User: The target is an SCP2 domain-containing protein: MDSFFERLIQELDNRKHLNALFPNRPIMIKFVCDKEEWGLYISKNSCSIMKKDIGESNLEIHASKPILCHLLNGHIRLSQLVKNNELTLYGSYRLSLLLESILWLSKDYQIA
The starting antibody Fv is: VH: QITLKESGPTLVKPTQTLTLTCTVSGFSSTFSHDHWIRQPPGKALEWLGVILFTGDTNYNAAFMSRLTITKDNSKNQVVLTMNNMDPVDTATYYCARSLTPEGELPYWGQGTLVTVSS VL: DIQMTQSPSSLSASVGDRVTITCKASQDIQFFLAWYQQKPGKAPKLLIYDADARETGVPDRFSGSGYGTDFTFTISSLQPEDIATYFCQQDYSIPFTFGQGTKLEIK

A model of the two together, with the target as the first chain:
Amino acid sequence: MDSFFERLIQELDNRKHLNALFPNRPIMIKFVCDKEEWGLYISKNSCSIMKKDIGESNLEIHASKPILCHLLNGHIRLSQLVKNNELTLYGSYRLSLLLESILWLSKDYQIA
Amino acid sequence: QITLKESGPTLVKPTQTLTLTCTVSGFSSTFSHDHWIRQPPGKALEWLGVILFTGDTNYNAAFMSRLTITKDNSKNQVVLTMNNMDPVDTATYYCARSLTPEGELPYWGQGTLVTVSS
Amino acid sequence: DIQMTQSPSSLSASVGDRVTITCKASQDIQFFLAWYQQKPGKAPKLLIYDADARETGVPDRFSGSGYGTDFTFTISSLQPEDIATYFCQQDYSIPFTFGQGTKLEIK
């Protein structure tokens, strides 16, 4: 899991133009799997992964480890996993749209 | 400049199916979401649903049994289909567009009044 | 569904007055709230998003604040062209929901 998040951060750092998609306020997206948690912190200036002291989040994503891997590599769309009941969202629907866009753009650049 | 325009019938009989088309012009972004919202006379706006840039849809549960949103990217059109219309569905219907990642609605059509009566 | 309750439902004020409208969400929506202006016969126009961010081209007299459940929209000095109905809208969860509106009139 850690390697998938580290790769996502590298993609976001390498593609500074994607910062235009980020909200004007800092946000936290929490991923929860098998009692493990990862916090994706996003602001206009930076993004990072946190494993400790994540605190309150704007969006939580709950799924099994295989499902999170499929999501993070761009194999399956977030909206499809939600509709299939393989992944549960708690919190901001708007931030789920942001995450989908980030993952879609990251996938397209890698594959193409 | 993005412009949205709703078109379709202004009068529909009870039980009939409403089809409204939203034509978008001036669009330059590939990451936008298209929404349908309605406003019954003298009442609050009601969100009906969205079609995402991926083609996936999400509907308001109150309407989901009779509501379909589709889109044709080659024509820049978003289509609302609503079955089994009832006089309580009389409203001004709007299409609106949000840009990813923006969930708020900066772009609206002018709206079209749809009256449902015999 | 998250209910959005606006107060007041209507308001009369003079040019130059400070106008305040409030919006209360039935549950915590964090900062995911927008304010719209709707003039008669026109579609809504986005003024404020993310509770306090002004949309491009919106005059500085319009502002918003709040977090959680209680939100405020302010016009610092009312102008004649500000006659309209104002709505809040949450975009935290679907279905997106709107306040019933506040009709603003000039005395």
Where do they meet?

Expert: The heavy chain (HC) mainly covers a helical surface around target L97, S101 and W104. The light chain (LC) meets target R25, N58 and the stretch from G91 to L95. Antibody residues carry HC or LC, the rest are the target's, and numbering is sequential along each chain. Every structure and outcome here reflects how a prediction model sees the interface, and none is a laboratory measurement.

User: What does LC Q30->Y do in CDR-L1?

Expert: The glutamine hydrogen-bonds to target N58. With tyrosine, the modelled interaction gets much weaker. The ring only grazes target S57 and N58, apparently a poor exchange for that bond.

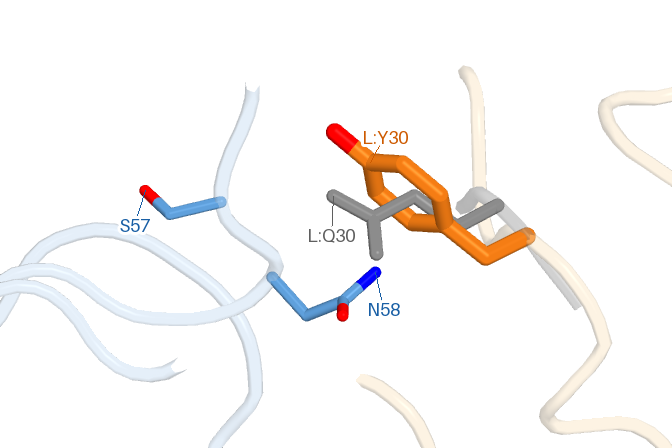
LC Q30->Y beside target S57 and N58, with the old side chain gray, the new one orange and target residues blue. The close-ups each come from a single predicted structure, whose polar contacts are dashed; a bond that most other predictions lack is treated as absent in the text.

User: And HC N58->F with LC F31->D?

Expert: HC N58, in CDR-H2, hydrogen-bonds to Y93, while LC F31, in CDR-L1, lies against R25 and I27. The predicted interaction is far weaker. This candidate has no reliable placement on the target, so contacts cannot explain the loss.

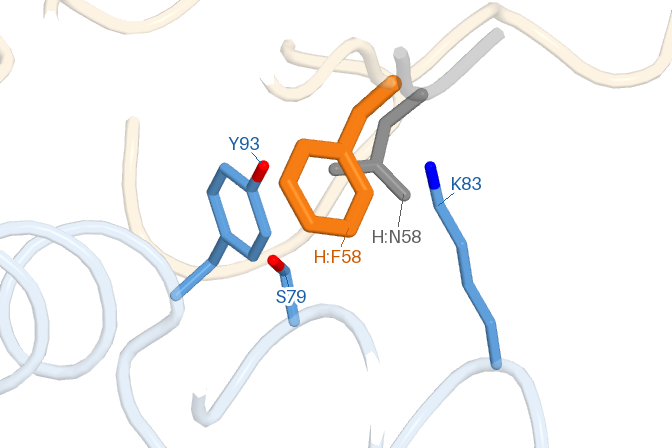
HC N58->F near target S79, K83 and Y93.

User: What about HC E104->W plus LC F32->Q?

Expert: The CDR-H3 glutamate forms a salt bridge with R94, and the CDR-L1 phenylalanine contacts target N58, S92, R94 and L95. Modelled strength stays about level, so the baseline stands. Both new side chains rest on R94, and the glutamine hydrogen-bonds to S92, while HC H33 leaves L97. Gains and losses may cancel.

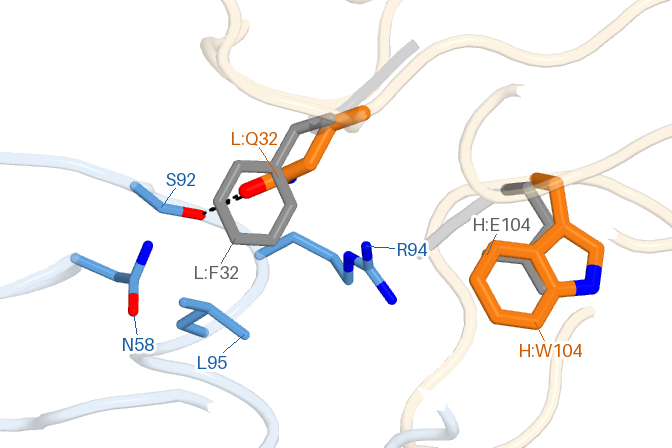
LC F32->Q and HC E104->W with target N58, S92, R94 and L95.

User: How does LC D91->Q fare in CDR-L3?

Expert: The aspartate just brushes S92 and R94. The computed interaction is essentially unchanged, and the change is not kept. Glutamine settles against R94, which seems to add little.

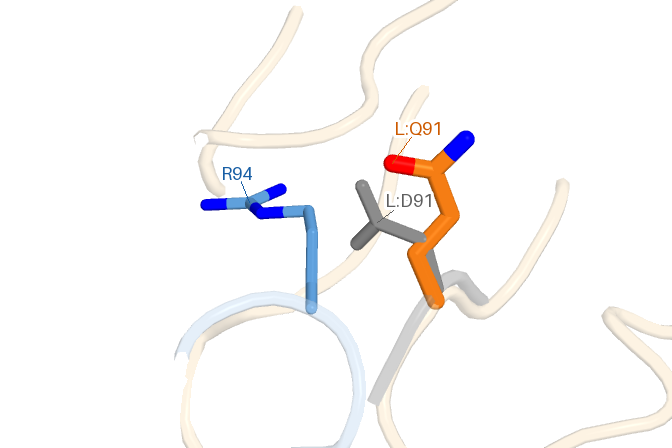
LC D91->Q beside target R94.

User: And HC T100->G together with LC D50->S?

Expert: The CDR-H3 threonine touches S101, and the CDR-L2 aspartate makes a salt bridge to R94. Predicted strength holds roughly steady, leaving the baseline in place. Glycine has no consistent target contact, while serine makes a backbone hydrogen bond with R25. That salt bridge looks dispensable, at least in this pairing.

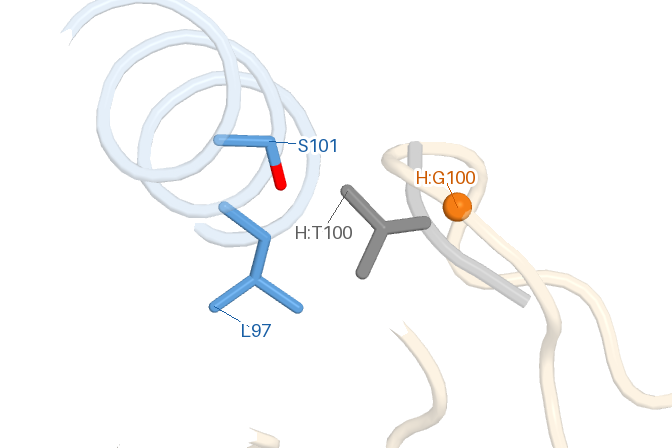
HC T100->G near target L97 and S101.

User: What happens with LC F31->E?

Expert: This replaces the ring covering R25 and I27, and the modelled interaction gets weaker. Glutamate scarcely reaches R25, suggesting that opposite charge alone cannot replace the packing.

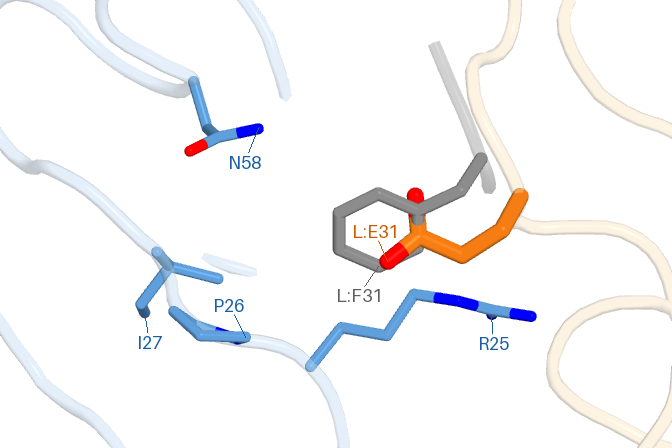
LC F31->E with target R25, P26, I27 and N58.

User: And next door, LC F32->L?

Expert: The phenylalanine spans target N58, S92, R94 and L95. The prediction is a weaker interaction. Leucine retains only S92, probably because it lacks the ring's reach and broad face.

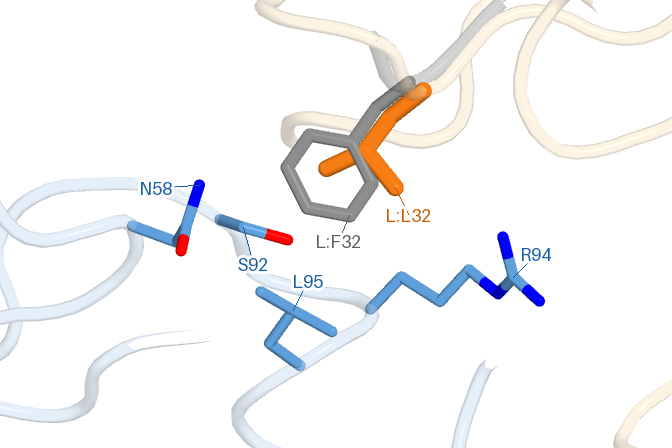
LC F32->L among target N58, S92, R94 and L95.

User: What does HC T100->V give?

Expert: Threonine sits against S101. With valine, the modelled interaction gets stronger, and this candidate becomes the baseline. Valine still touches S101, though HC H33 loses L97. The contacts show no clear cause, but swapping a hydroxyl for a methyl may suit this leucine-rich helix.

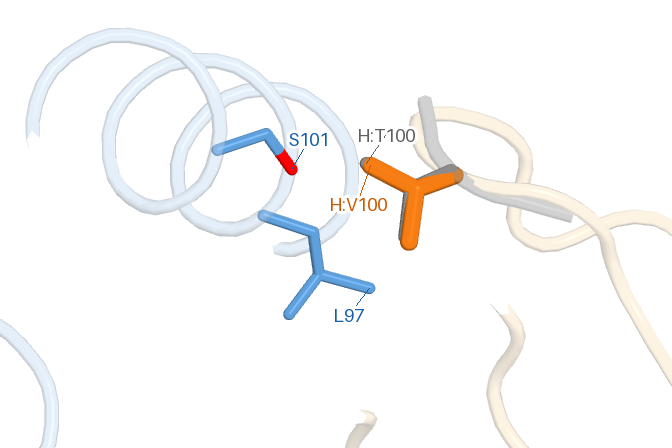
HC T100->V beside target L97 and S101.

User: How about HC T54->P with LC F31->V?

Expert: The CDR-H2 threonine contacts R77 and W104, and the phenylalanine covers R25 and I27. Predicted strength falls sharply below the baseline. Proline keeps only R77 and valine only R25. HC H33 regains L97, but other packing disappears, including HC F53 against S101. The thinner packing is a plausible cause, with neither change singled out.

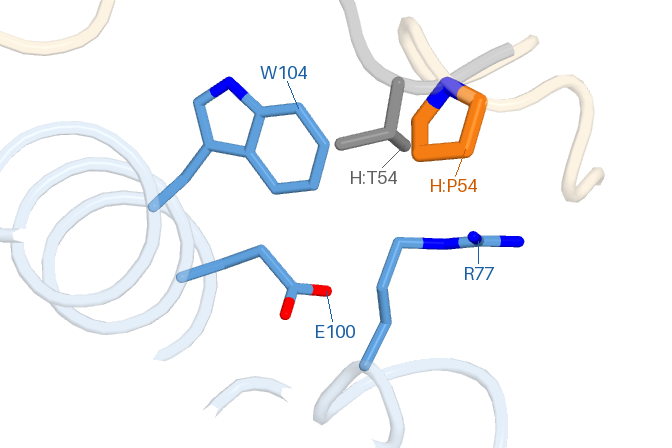
HC T54->P near target R77, E100 and W104.

User: And LC D50->W?

Expert: The aspartate pairs with R94. The computed interaction comes out weaker, even though tryptophan touches P23, R25, R94 and L95 and makes a backbone hydrogen bond with R25. HC P101 also gains A20 and loses L98. Since serine is tolerated here in a paired change, bulk may matter more than the missing charge.

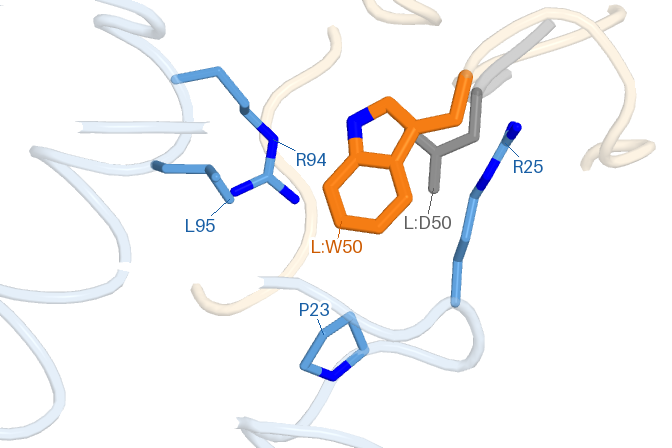
LC D50->W among target P23, R25, R94 and L95.

User: What about LC F32->E?

Expert: In this baseline, the ring lies against S92, R94 and L95. Glutamate weakens the modelled interaction. It hydrogen-bonds to S92 and touches R94 but gives up L95. Lost packing may be responsible, although glutamine makes similar contacts without a net penalty, perhaps through its neutrality or its accompanying change.

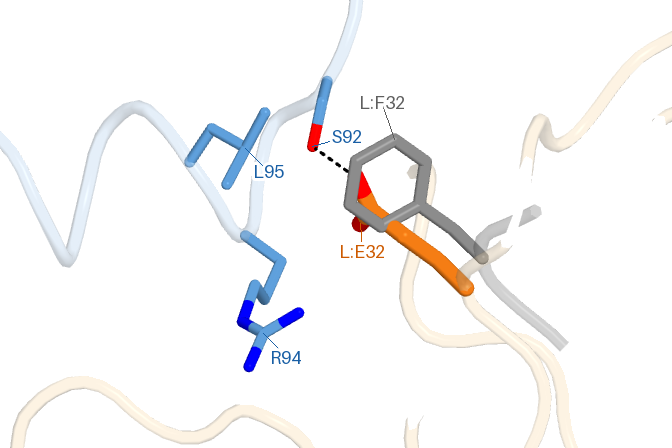
LC F32->E with target S92, R94 and L95.

User: And LC Q30->R plus LC I94->L?

Expert: The glutamine touches and hydrogen-bonds to target N58, and the CDR-L3 isoleucine rests on Y93. A much weaker interaction is predicted. Leucine keeps Y93, and new salt bridges join the arginine to E56 and HC E102 to R94. As with tyrosine, losing the bond to target N58 may be costly, but the leucine could contribute.

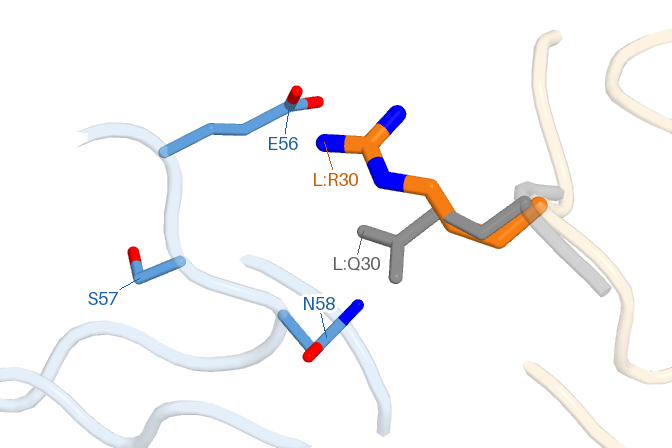
LC Q30->R near target E56, S57 and N58.

User: What does HC P101->N do in CDR-H3?

Expert: Proline contacts L21 and L98. The modelled interaction strengthens, so the change joins the baseline. Asparagine keeps both contacts, hydrogen-bonds to the L21 backbone and adds a backbone hydrogen bond with R94. These bonds plausibly outweigh two lost contacts, HC F31 with W104 and HC T57 with K83.

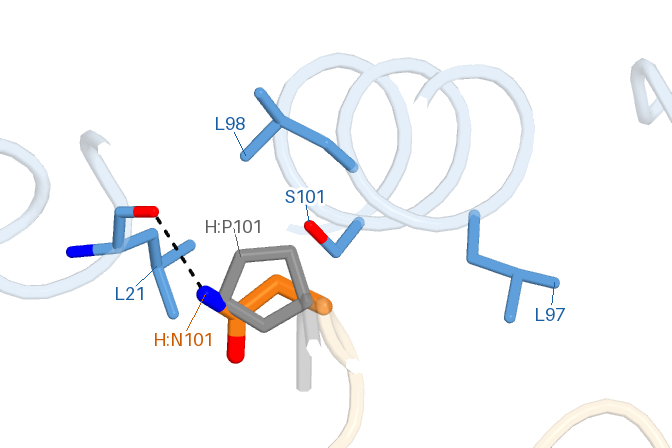
HC P101->N with target L21, L97, L98 and S101.

User: How does HC F53->W fare in CDR-H2?

Expert: The phenylalanine leans on W104. Tryptophan makes the predicted interaction weaker, despite hydrogen-bonding to S101 and touching S101, W104 and L105. The larger ring may disturb the fit, since HC T54 loses W104 and LC Q30 loses a bond to the backbone of target N58.

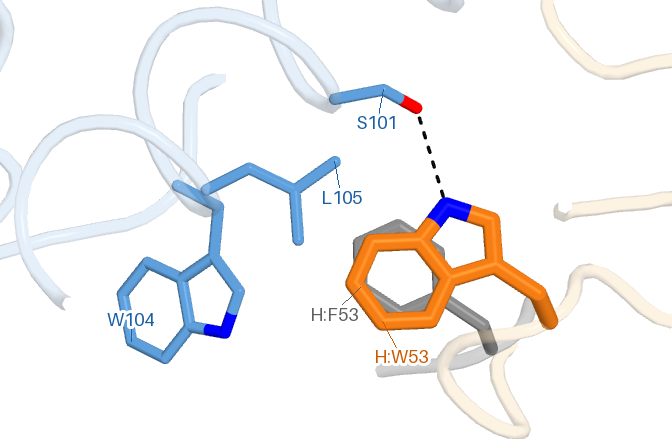
HC F53->W beside target S101, W104 and L105.

User: And HC N58->D with HC E104->G?

Expert: The asparagine hydrogen-bonds to Y93, and the glutamate forms a salt bridge with R94. The modelled interaction gets stronger, and both changes are kept. Aspartate both bonds to and presses against Y93, while glycine makes no lasting target contact. HC H33 regains L97 and HC T57 regains K83, but HC N101 loses L98 and its hydrogen bonds with L21 and R94. A negative charge near K83 or a more flexible CDR-H3 might help, though their effects cannot be separated.

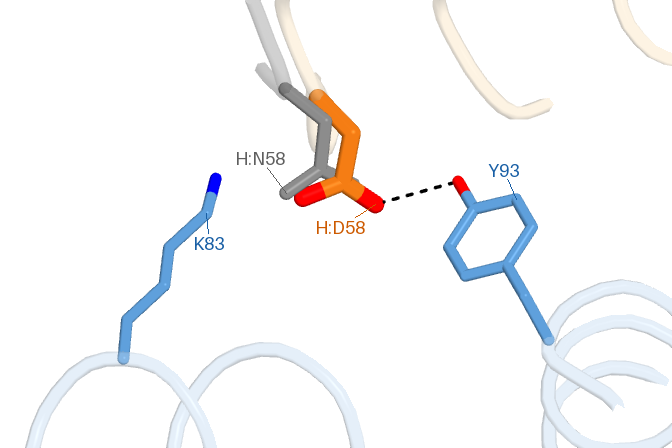
HC N58->D near target K83 and Y93.

User: Which candidate is best overall?

Expert: The one carrying HC N58->D, HC T100->V, HC P101->N and HC E104->G, with a predicted interaction far stronger than the start's: VH: QITLKESGPTLVKPTQTLTLTCTVSGFSSTFSHDHWIRQPPGKALEWLGVILFTGDTDYNAAFMSRLTITKDNSKNQVVLTMNNMDPVDTATYYCARSLVNEGGLPYWGQGTLVTVSS VL: DIQMTQSPSSLSASVGDRVTITCKASQDIQFFLAWYQQKPGKAPKLLIYDADARETGVPDRFSGSGYGTDFTFTISSLQPEDIATYFCQQDYSIPFTFGQGTKLEIK

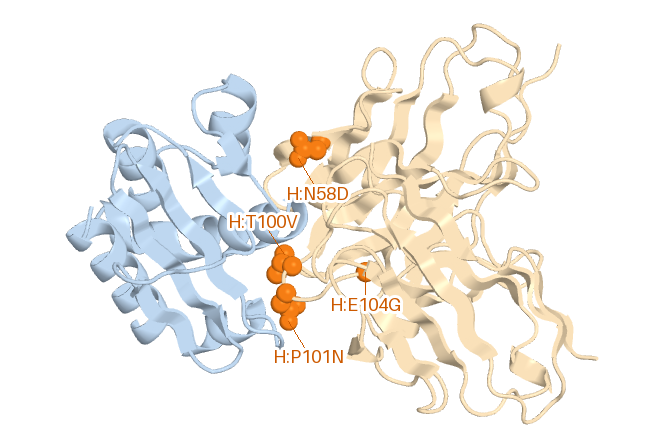
The final complex, with the target pale blue, the binder pale orange and side chains that differ from the start as orange spheres.

User: What does this target want from a binder?

Expert: The predictions favor phenylalanines at LC 31 against R25 and I27, at LC 32 against S92, R94 and L95, and at HC 53 against W104. They also favor LC Q30 hydrogen-bonding to target N58, a small hydrophobic side chain at HC 100, and asparagine at HC 101 near A20 and L21.

Y93 is surrounded by HC D58, LC Y92, LC I94 and LC F96, though that aspartate is supported only together with HC G104. Acidic side chains meet the arginines: HC D56 at R77, LC D52 at R25, and LC D50 and LC D91 at R94, although not every salt bridge appears necessary.

The predictions argue against smaller or acidic replacements for the CDR-L1 rings, tyrosine and probably arginine at LC 30, and tryptophan at LC 50 or HC 53, where extra contact accompanies a weaker modelled interaction.